# Reshaping a minibinder against an ASCH domain-containing protein

The target was an ASCH domain-containing protein from a termite gut metagenome, possibly a single domain of it. Its site paired a short, largely hydrophobic helix with neighbouring strands bearing both nonpolar and charged side chains.

Target sequence: MFMDAIGWNIKIKFKPNLLKQLFMIVVITLSKTFFTGHSRHCESTMFREKVLEGIKIHTCRQNYEYWKCKIKRLKEVGGVLSIRQWSGKPFYSKQEIITEVPADVVGIQMLSLWKNFEYAVVGCWKVITPVELALNDGLLLEDYQAWFAPVLKKNKEEVIHFALIHFTDFRY

Starting binder, 75 residues: QSFLFYSPEQLLEAAKLIHEMSAEEFAQFAKENSNDGFEDALSRLLAFAQENGLSDSPGMEAAREEAEKLKAENQ

A model of the two together, with the target as the first chain:
Amino acid sequence: MFMDAIGWNIKIKFKPNLLKQLFMIVVITLSKTFFTGHSRHCESTMFREKVLEGIKIHTCRQNYEYWKCKIKRLKEVGGVLSIRQWSGKPFYSKQEIITEVPADVVGIQMLSLWKNFEYAVVGCWKVITPVELALNDGLLLEDYQAWFAPVLKKNKEEVIHFALIHFTDFRY
Amino acid sequence: QSFLFYSPEQLLEAAKLIHEMSAEEFAQFAKENSNDGFEDALSRLLAFAQENGLSDSPGMEAAREEAEKLKAENQ
């Protein structure tokens, strides 16, 4: 369509969008092992394999507003979510890419969790089962509870709001 | 793993765009597009550009300097 005599000049004007997209990368690092204080401390999470097999389809992060803004920008530009692991000690080792997810697939929903894991609520209205939430995060329910119990116990408020960041087009 | 969702032709086009930039044009691009993954993407594209003979220009020199600056800041 624009490939006649001026096609190359038009490509120059459209190529800044290519550069912006190519350089829009949001990084998410996943734990290789269960952290100190978890009942399975030092054991492998198998998160790399679970992501690649489509078992772990989301991750849960604190600071919903921060992540909402980052994911919104990612989707506006059309970049990628880069899912990675530290090759060794976090912040002191090289990051290894597990996979990359195109922006149009990536999603975010607010997840609300109560201290006793009594309820899991998505988007302020949809109650979901904690088992389903845990399995989609790549964890057995008891491992999920052990993962988030320290954060929930430490918080003075009864409910904490998390960013549920989706690696697939699945939504609750 | 270098840019899973981009064809070699798209990567070559991106490298050519940087190669054709002045140092000032690249500096402005880097300023406008800074993010957590920028240095990593820049380093990967520069490696691709060198493998394809697109490494000797003011834009590419500025890009290499920016990559080194960002690596130092991340330490």
């Amino acid at each position: 369509m624009f490939m006649d005599a001026i096609g190359w000049n038009i490509k120059i004007k459209f190529k800044p969008n290519l550069l912006k997209q190519l350089f829009m990368i949001v990084v998410i690092t996943l734990s290789k092992t269960f952290f100190t204080g978890h009942s399975r401390h030092c054991e492998s999470t198998m998160f790399r394999e679970k992501v690649l097999e489509g078992i772990k389809i989301h991750t849960c992060r604190q600071n919903y507003e921060y992540w909402k803004c980052k994911i919104k920008r990612l989707k506006e530009v059309g970049g990628v979510l880069s899912i990675r692991q530290w090759s060794g000690k976090p912040f002191y080792s090289k990051q290894e890419i597990i996979t990359e997810v195109p922006a149009d697939v990536v999603g975010i929903q607010m997840l609300s969790l109560w201290k006793n894991f009594e309820y899991a609520v998505v988007g302020c209205w949809k109650v979901i089962t904690p088992v389903e939430l845990a399995l989609n995060d790549g964890l057995l329910l008891e491992d999920y509870q052990a993962w988030f119990a320290p954060v929930l116990k430490k918080n003075k408020e009864e409910v904490i709001h998390f960013a549920l960041i989706h690696f697939t087009d699945f939504r609750y | 793993q270098s840019f899973l969702f981009y064809s070699p032709e798209q990567l070559l086009e991106a490298a050519k765009l940087i190669h054709e930039m002045s140092a000032e044009e690249f500096a402005q691009f880097a300023k406008e597009n800074s993010n957590d993954g920028f240095e990593d993407a820049l380093s990967r594209l520069l490696a691709f550009a060198q493998e394809n003979g697109l490494s000797d220009s003011p834009g590419m020199e500025a890009a290499r300097e920016e990559a080194e600056k960002l690596k130092a800041e991340n330490q």

All structures and binding changes here were computational predictions, not laboratory observations. Each variant was built on and compared with the incumbent, the best design up to that point. Residues belong to the binder unless identified as the target's.

## Helix 3, the N-terminal loop and their neighbours

The first variant combined Asn33Gln in helix 2 with Phe38Ile, Ala41Phe and Arg44Met in helix 3. Asn33 had grazed target Lys20, Phe38 and Ala41 had packed against target Phe23, and Arg44 had paired with target Glu100 while lying near target Arg84. Predicted binding was far weaker, with no reliable placement of the binder. Reshaping the pocket around target Phe23 or losing the salt bridge could have been responsible.

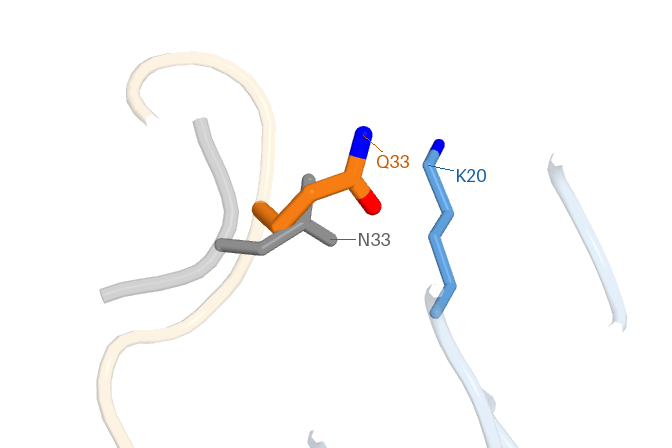
Asn33Gln near target Lys20, laid onto the incumbent's pose, with the old side chain gray, the new one orange and target residues blue. In every panel, a dashed line is a polar contact in that particular model; only those that persist from model to model count as bonds in the text.

Phe5Val shrank an N-terminal loop residue that had rested on target Val80, Glu100 and Pro102. Predicted binding was stronger, and this became the incumbent. Valine kept the first two contacts, while Gln1 reached target Ile97 and Leu4 gained packing on target Thr99 and a backbone hydrogen bond to target Glu100. The smaller side chain probably let the loop settle along the strand.

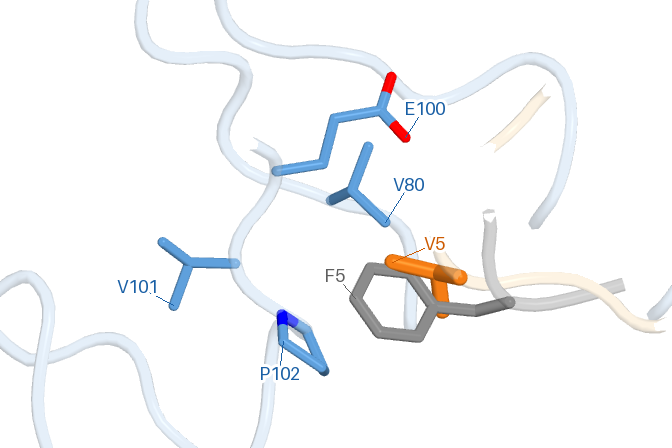
Phe5Val with target Val80, Glu100, Val101 and Pro102.

Asn33Glu and Asp40Glu altered the light touch on target Lys20 and a helix 3 salt bridge to target Arg84, respectively. The pair weakened predicted binding and was dropped. Glu33 packed on the lysine and Glu40 kept the bridge, though Gln1 left target Ile97. These contacts did not clearly explain the decline.

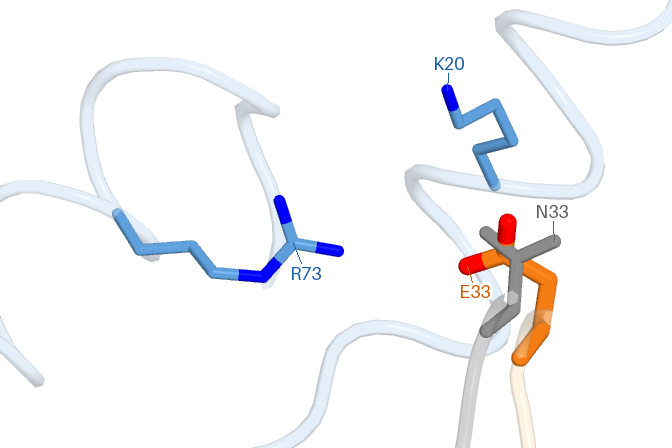
Asn33Glu with target Lys20 and Arg73.

Next came Val5Tyr, Leu17Asn, Glu20Val and Asn35Tyr. Val5 had packed on target Val80 and Glu100. In helix 1, Leu17 had covered target Leu19 and Glu20 had brushed target Trp8, while the loop residue Asn35 had hydrogen-bonded to the backbone of target Phe23. Predicted binding was much weaker, so the incumbent stayed. Tyr5 added contacts, but Leu4 lost its backbone bond, Asn17 scarcely reached target Leu19, and Tyr35 traded its hydrogen bond for packing on target Met24. Any of these losses may have mattered.

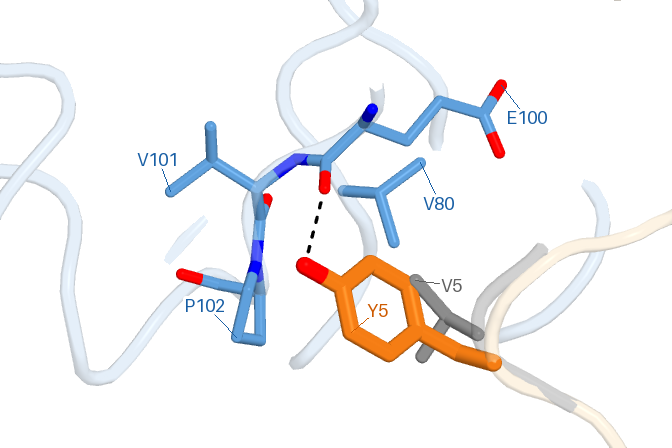
Val5Tyr with target Val80, Glu100, Val101 and Pro102.

Tyr6Met and Phe29Asp replaced two aromatics. The loop's Tyr6 had packed on target Leu18 and Leu22 and bonded to the backbone of target Gln21, while Phe29 in helix 2 had covered target Leu19 and Phe23. This variant was discarded, with far weaker predicted binding and no dependable pose. A carboxylate against that hydrophobic surface was a plausible cause, though untested alone.

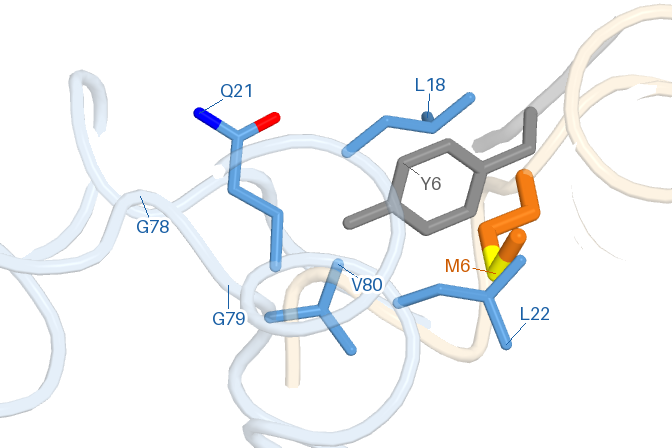
Tyr6Met laid onto the incumbent's pose, with target Leu18, Gln21, Leu22 and Val80.

## The loop after helix 2 and the contacts around the target helix

Asn35Arg and Asp36Glu lengthened adjacent loop residues, which had made a hydrogen bond to the backbone of target Phe23 and a salt bridge to target Lys70, respectively. Stronger predicted binding made this the incumbent. Arg35 kept the bond despite approaching the like charge of target Arg73. Glu36 instead packed on target Val27 and hydrogen-bonded to target Gln95. The extra reach may have helped, but neither mutation could be credited alone.

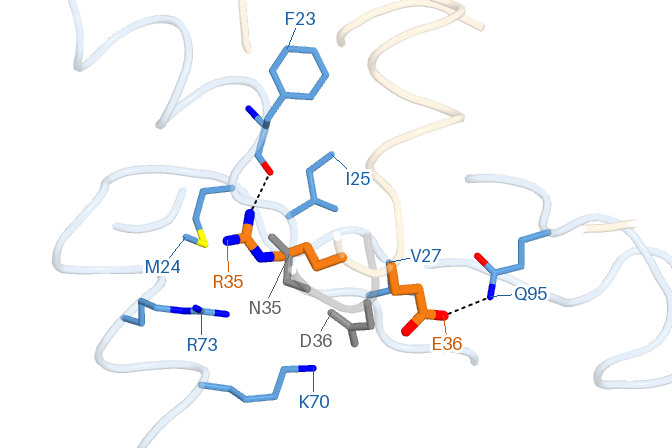
Asn35Arg and Asp36Glu with target Phe23, Val27, Lys70, Arg73 and Gln95.

Leu17Glu was paired with Leu45Phe in helix 3. The leucines had packed on target Lys15 and Leu19, and on target Phe23, respectively. Predicted binding became far weaker, no trustworthy pose emerged, and the pair was set aside. Which mutation was responsible remained open.

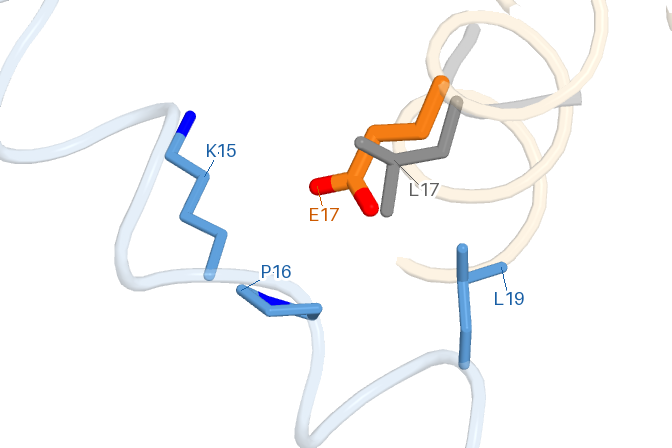
Leu17Glu with target Lys15, Pro16 and Leu19.

Tyr6Phe removed the hydroxyl from a residue that had bonded to the backbone of target Gln21 and packed on target Leu22. Predicted binding was essentially unchanged, and the tyrosine stayed. Phe6 packed on target Leu18, Gln21 and Leu22, suggesting that the hydrogen bond was dispensable.

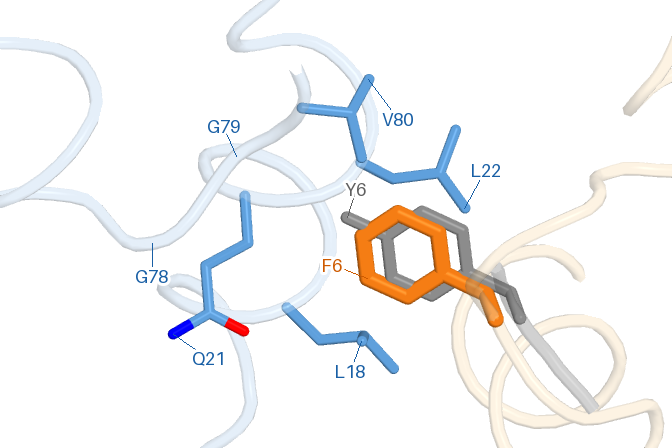
Tyr6Phe with target Leu18, Gln21, Leu22 and Val80.

Ser22Gly changed a loop residue with no steady target contact, while Glu36Met replaced the partner of target Val27 and Gln95. The incumbent held, as predicted binding was much weaker and the pose uncertain. Methionine is a poor hydrogen-bond partner, and glycine may have loosened the link between helices 1 and 2.

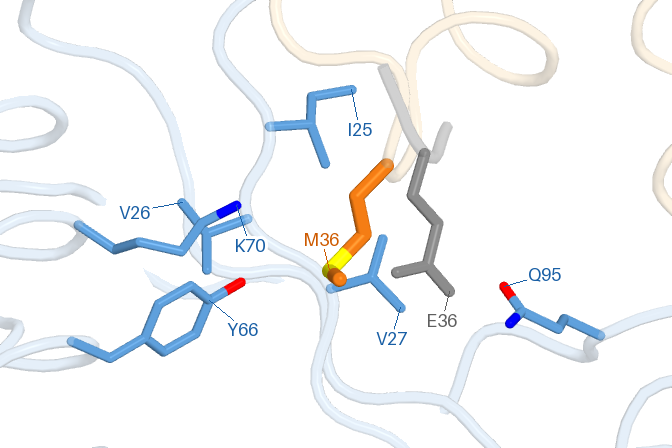
Glu36Met with target Val27, Tyr66, Lys70 and Gln95.

Ile18Met altered a helix 1 residue resting on target Leu19. It made little difference to predicted binding and was not kept. Met18 touched target Phe23 instead, apparently exchanging one hydrophobic contact for a comparable one.

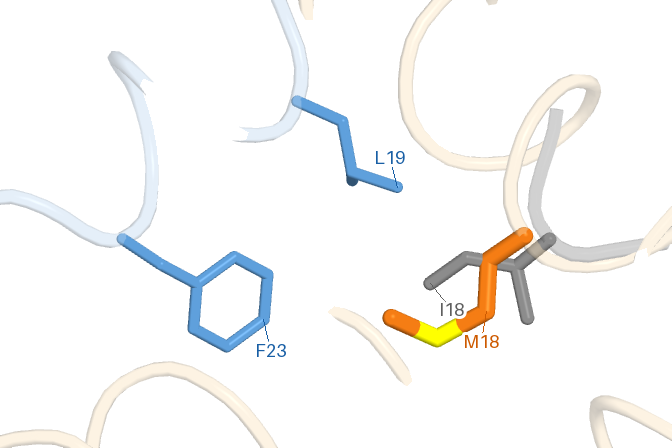
Ile18Met with target Leu19 and Phe23.

Leu45Phe was then tried alone, enlarging a side chain that had packed on target Phe23. Predicted binding was far weaker, so leucine remained. The ring also reached target Leu22, but Arg35 lost its hydrogen bond, Glu36 left target Val27 for target Lys70, and Leu4 stopped packing on target Glu100. In these surroundings, the added bulk seemed to shift the binder.

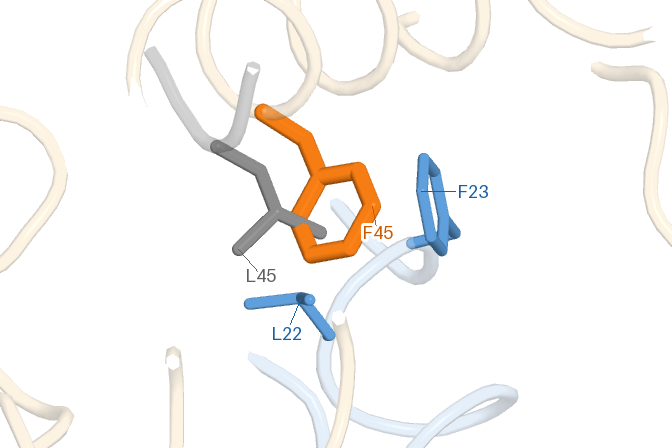
Leu45Phe with target Leu22 and Phe23.

Glu25Asp shortened a helix 2 residue that had no lasting target contact. Predicted binding stayed about level, and the incumbent was retained. Asp25 made no steady contact either, as expected for a position outside the interface.

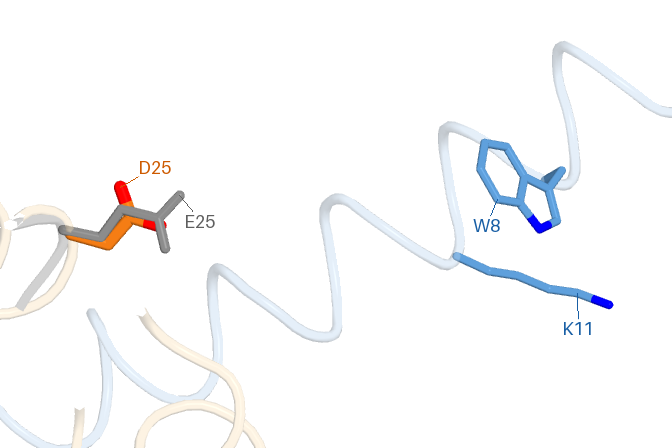
Glu25Asp with target Trp8 and Lys11.

## Helix 1 and the surrounding hydrophobic face

Ser2Met, Leu17Glu, Ile18Met and Met60Phe came together. Leu17 had packed on target Lys15 and Leu19, and Ile18 on target Leu19. Ser2 in the N-terminal loop and Met60 in helix 4 had made no steady contact. Predicted binding grew stronger, and all four were carried forward. Glu17 packed on target Pro16, Leu18 and Leu19 and hydrogen-bonded to the last one's backbone. Met18 stayed on target Leu19, and Met2 and Phe60 remained out of contact. A carboxylate can cap exposed backbone amides at the start of a helix, a plausible but unisolated contribution. The earlier decline with Leu17Glu may have come from its partner, Leu45Phe.

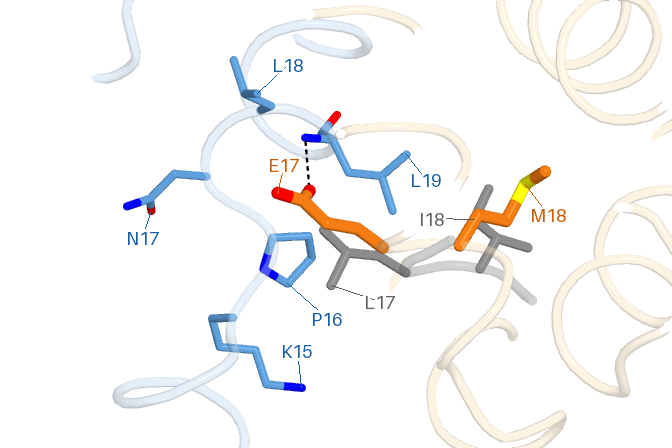
Leu17Glu and Ile18Met with target Lys15, Pro16, Asn17, Leu18 and Leu19.

Tyr6Phe and Leu45Phe were revisited together. Tyr6 had bonded to the backbone of target Gln21 and packed on target Leu22 and Val80, while Leu45 had by now contacted target Leu22 and Phe23. Predicted binding was stronger, giving a new incumbent. Phe6 packed on all three of the tyrosine's partners, Phe45 extended to target Leu19, and Leu11 and Asn33 picked up target Leu22 and Phe23, respectively. Alone, these mutations had been neutral and strongly harmful, so their pairing or the intervening changes presumably made room for the ring at 45.

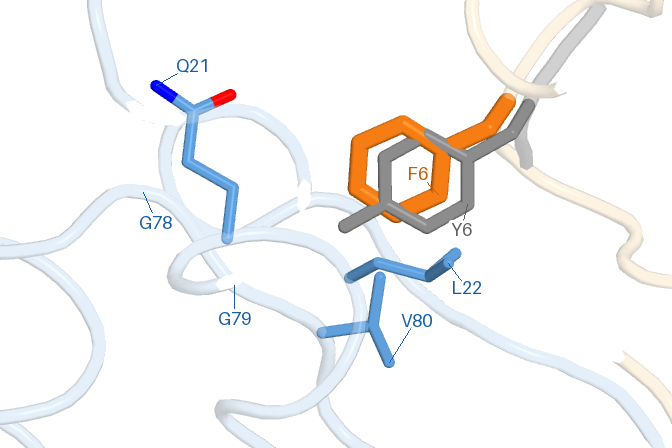
Tyr6Phe with target Gln21, Leu22 and Val80.

Val5Gly removed a side chain then packed on target Val80, Glu100 and Pro102, and Glu17Leu replaced the residue bonding to the backbone of target Leu18 and Leu19. Both were rejected on much weaker predicted binding. Gly5 held no steady contact, Leu4 lost its backbone bond, and Leu17 merely packed on target Leu19. Two anchors had apparently loosened at once.

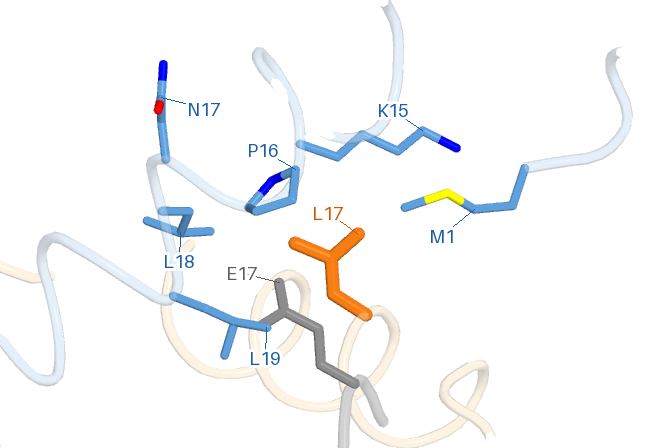
Glu17Leu with target Lys15, Pro16, Asn17, Leu18 and Leu19.

Another variant combined Leu4Tyr, Leu11Phe, Glu17Asn and Phe45Met. Leu4 had lain along target Thr99 and Glu100, Leu11 in helix 1 had touched target Leu22, Glu17 had capped the target helix, and Phe45 had spanned target Leu19, Leu22 and Phe23. Predicted binding was far weaker, without a credible pose, and the incumbent stood. With so many contacts altered, no single cause could be assigned.

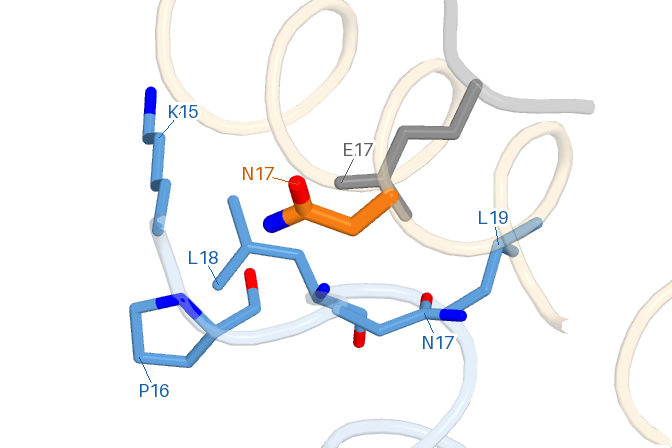
Glu17Asn laid onto the incumbent's pose, with target Lys15, Pro16, Leu18 and Leu19.

## The whole interface

The best design carried Ser2Met, Phe5Val, Tyr6Phe, Leu17Glu, Ile18Met, Asn35Arg, Asp36Glu, Leu45Phe and Met60Phe. Its predicted binding was far stronger than the starting binder's, with a confidently modelled interface.

Final sequence: QMFLVFSPEQLLEAAKEMHEMSAEEFAQFAKENSREGFEDALSRFLAFAQENGLSDSPGFEAAREEAEKLKAENQ

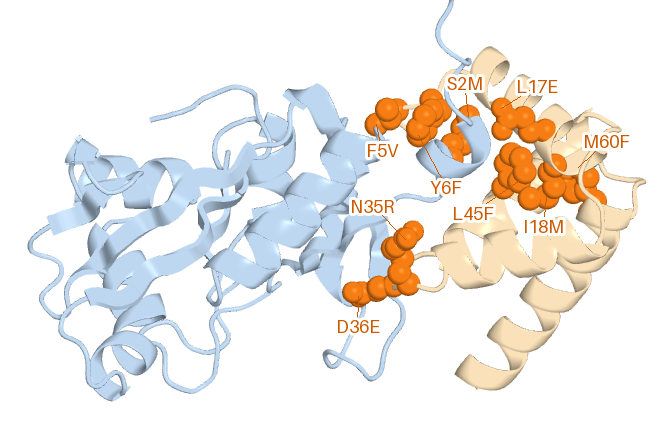
The final complex, with the target pale blue, the binder pale orange and side chains differing from the start as orange spheres.

The predictions favored a hydrophobic cradle for target Leu19, Leu22 and Phe23, built chiefly from Phe6, Leu11, Met18, Phe29, Phe38, Ala41, Leu42 and a context-dependent Phe45. They also favored a compact hydrophobic residue at position 5, with the backbone of Leu4 bonded to target Glu100. Polar anchors ringed this core: Glu17 at the start of the target helix, Arg35 on the backbone of target Phe23, Glu36 at target Gln95 and Asp40 at target Arg84.

The predictions disfavored a large ring at position 5, and a ring at 45 without accommodating changes. Glycine at 5, asparagine at 17, aspartate at 29 and methionine at 36 also merit avoiding, although each appeared only alongside other mutations.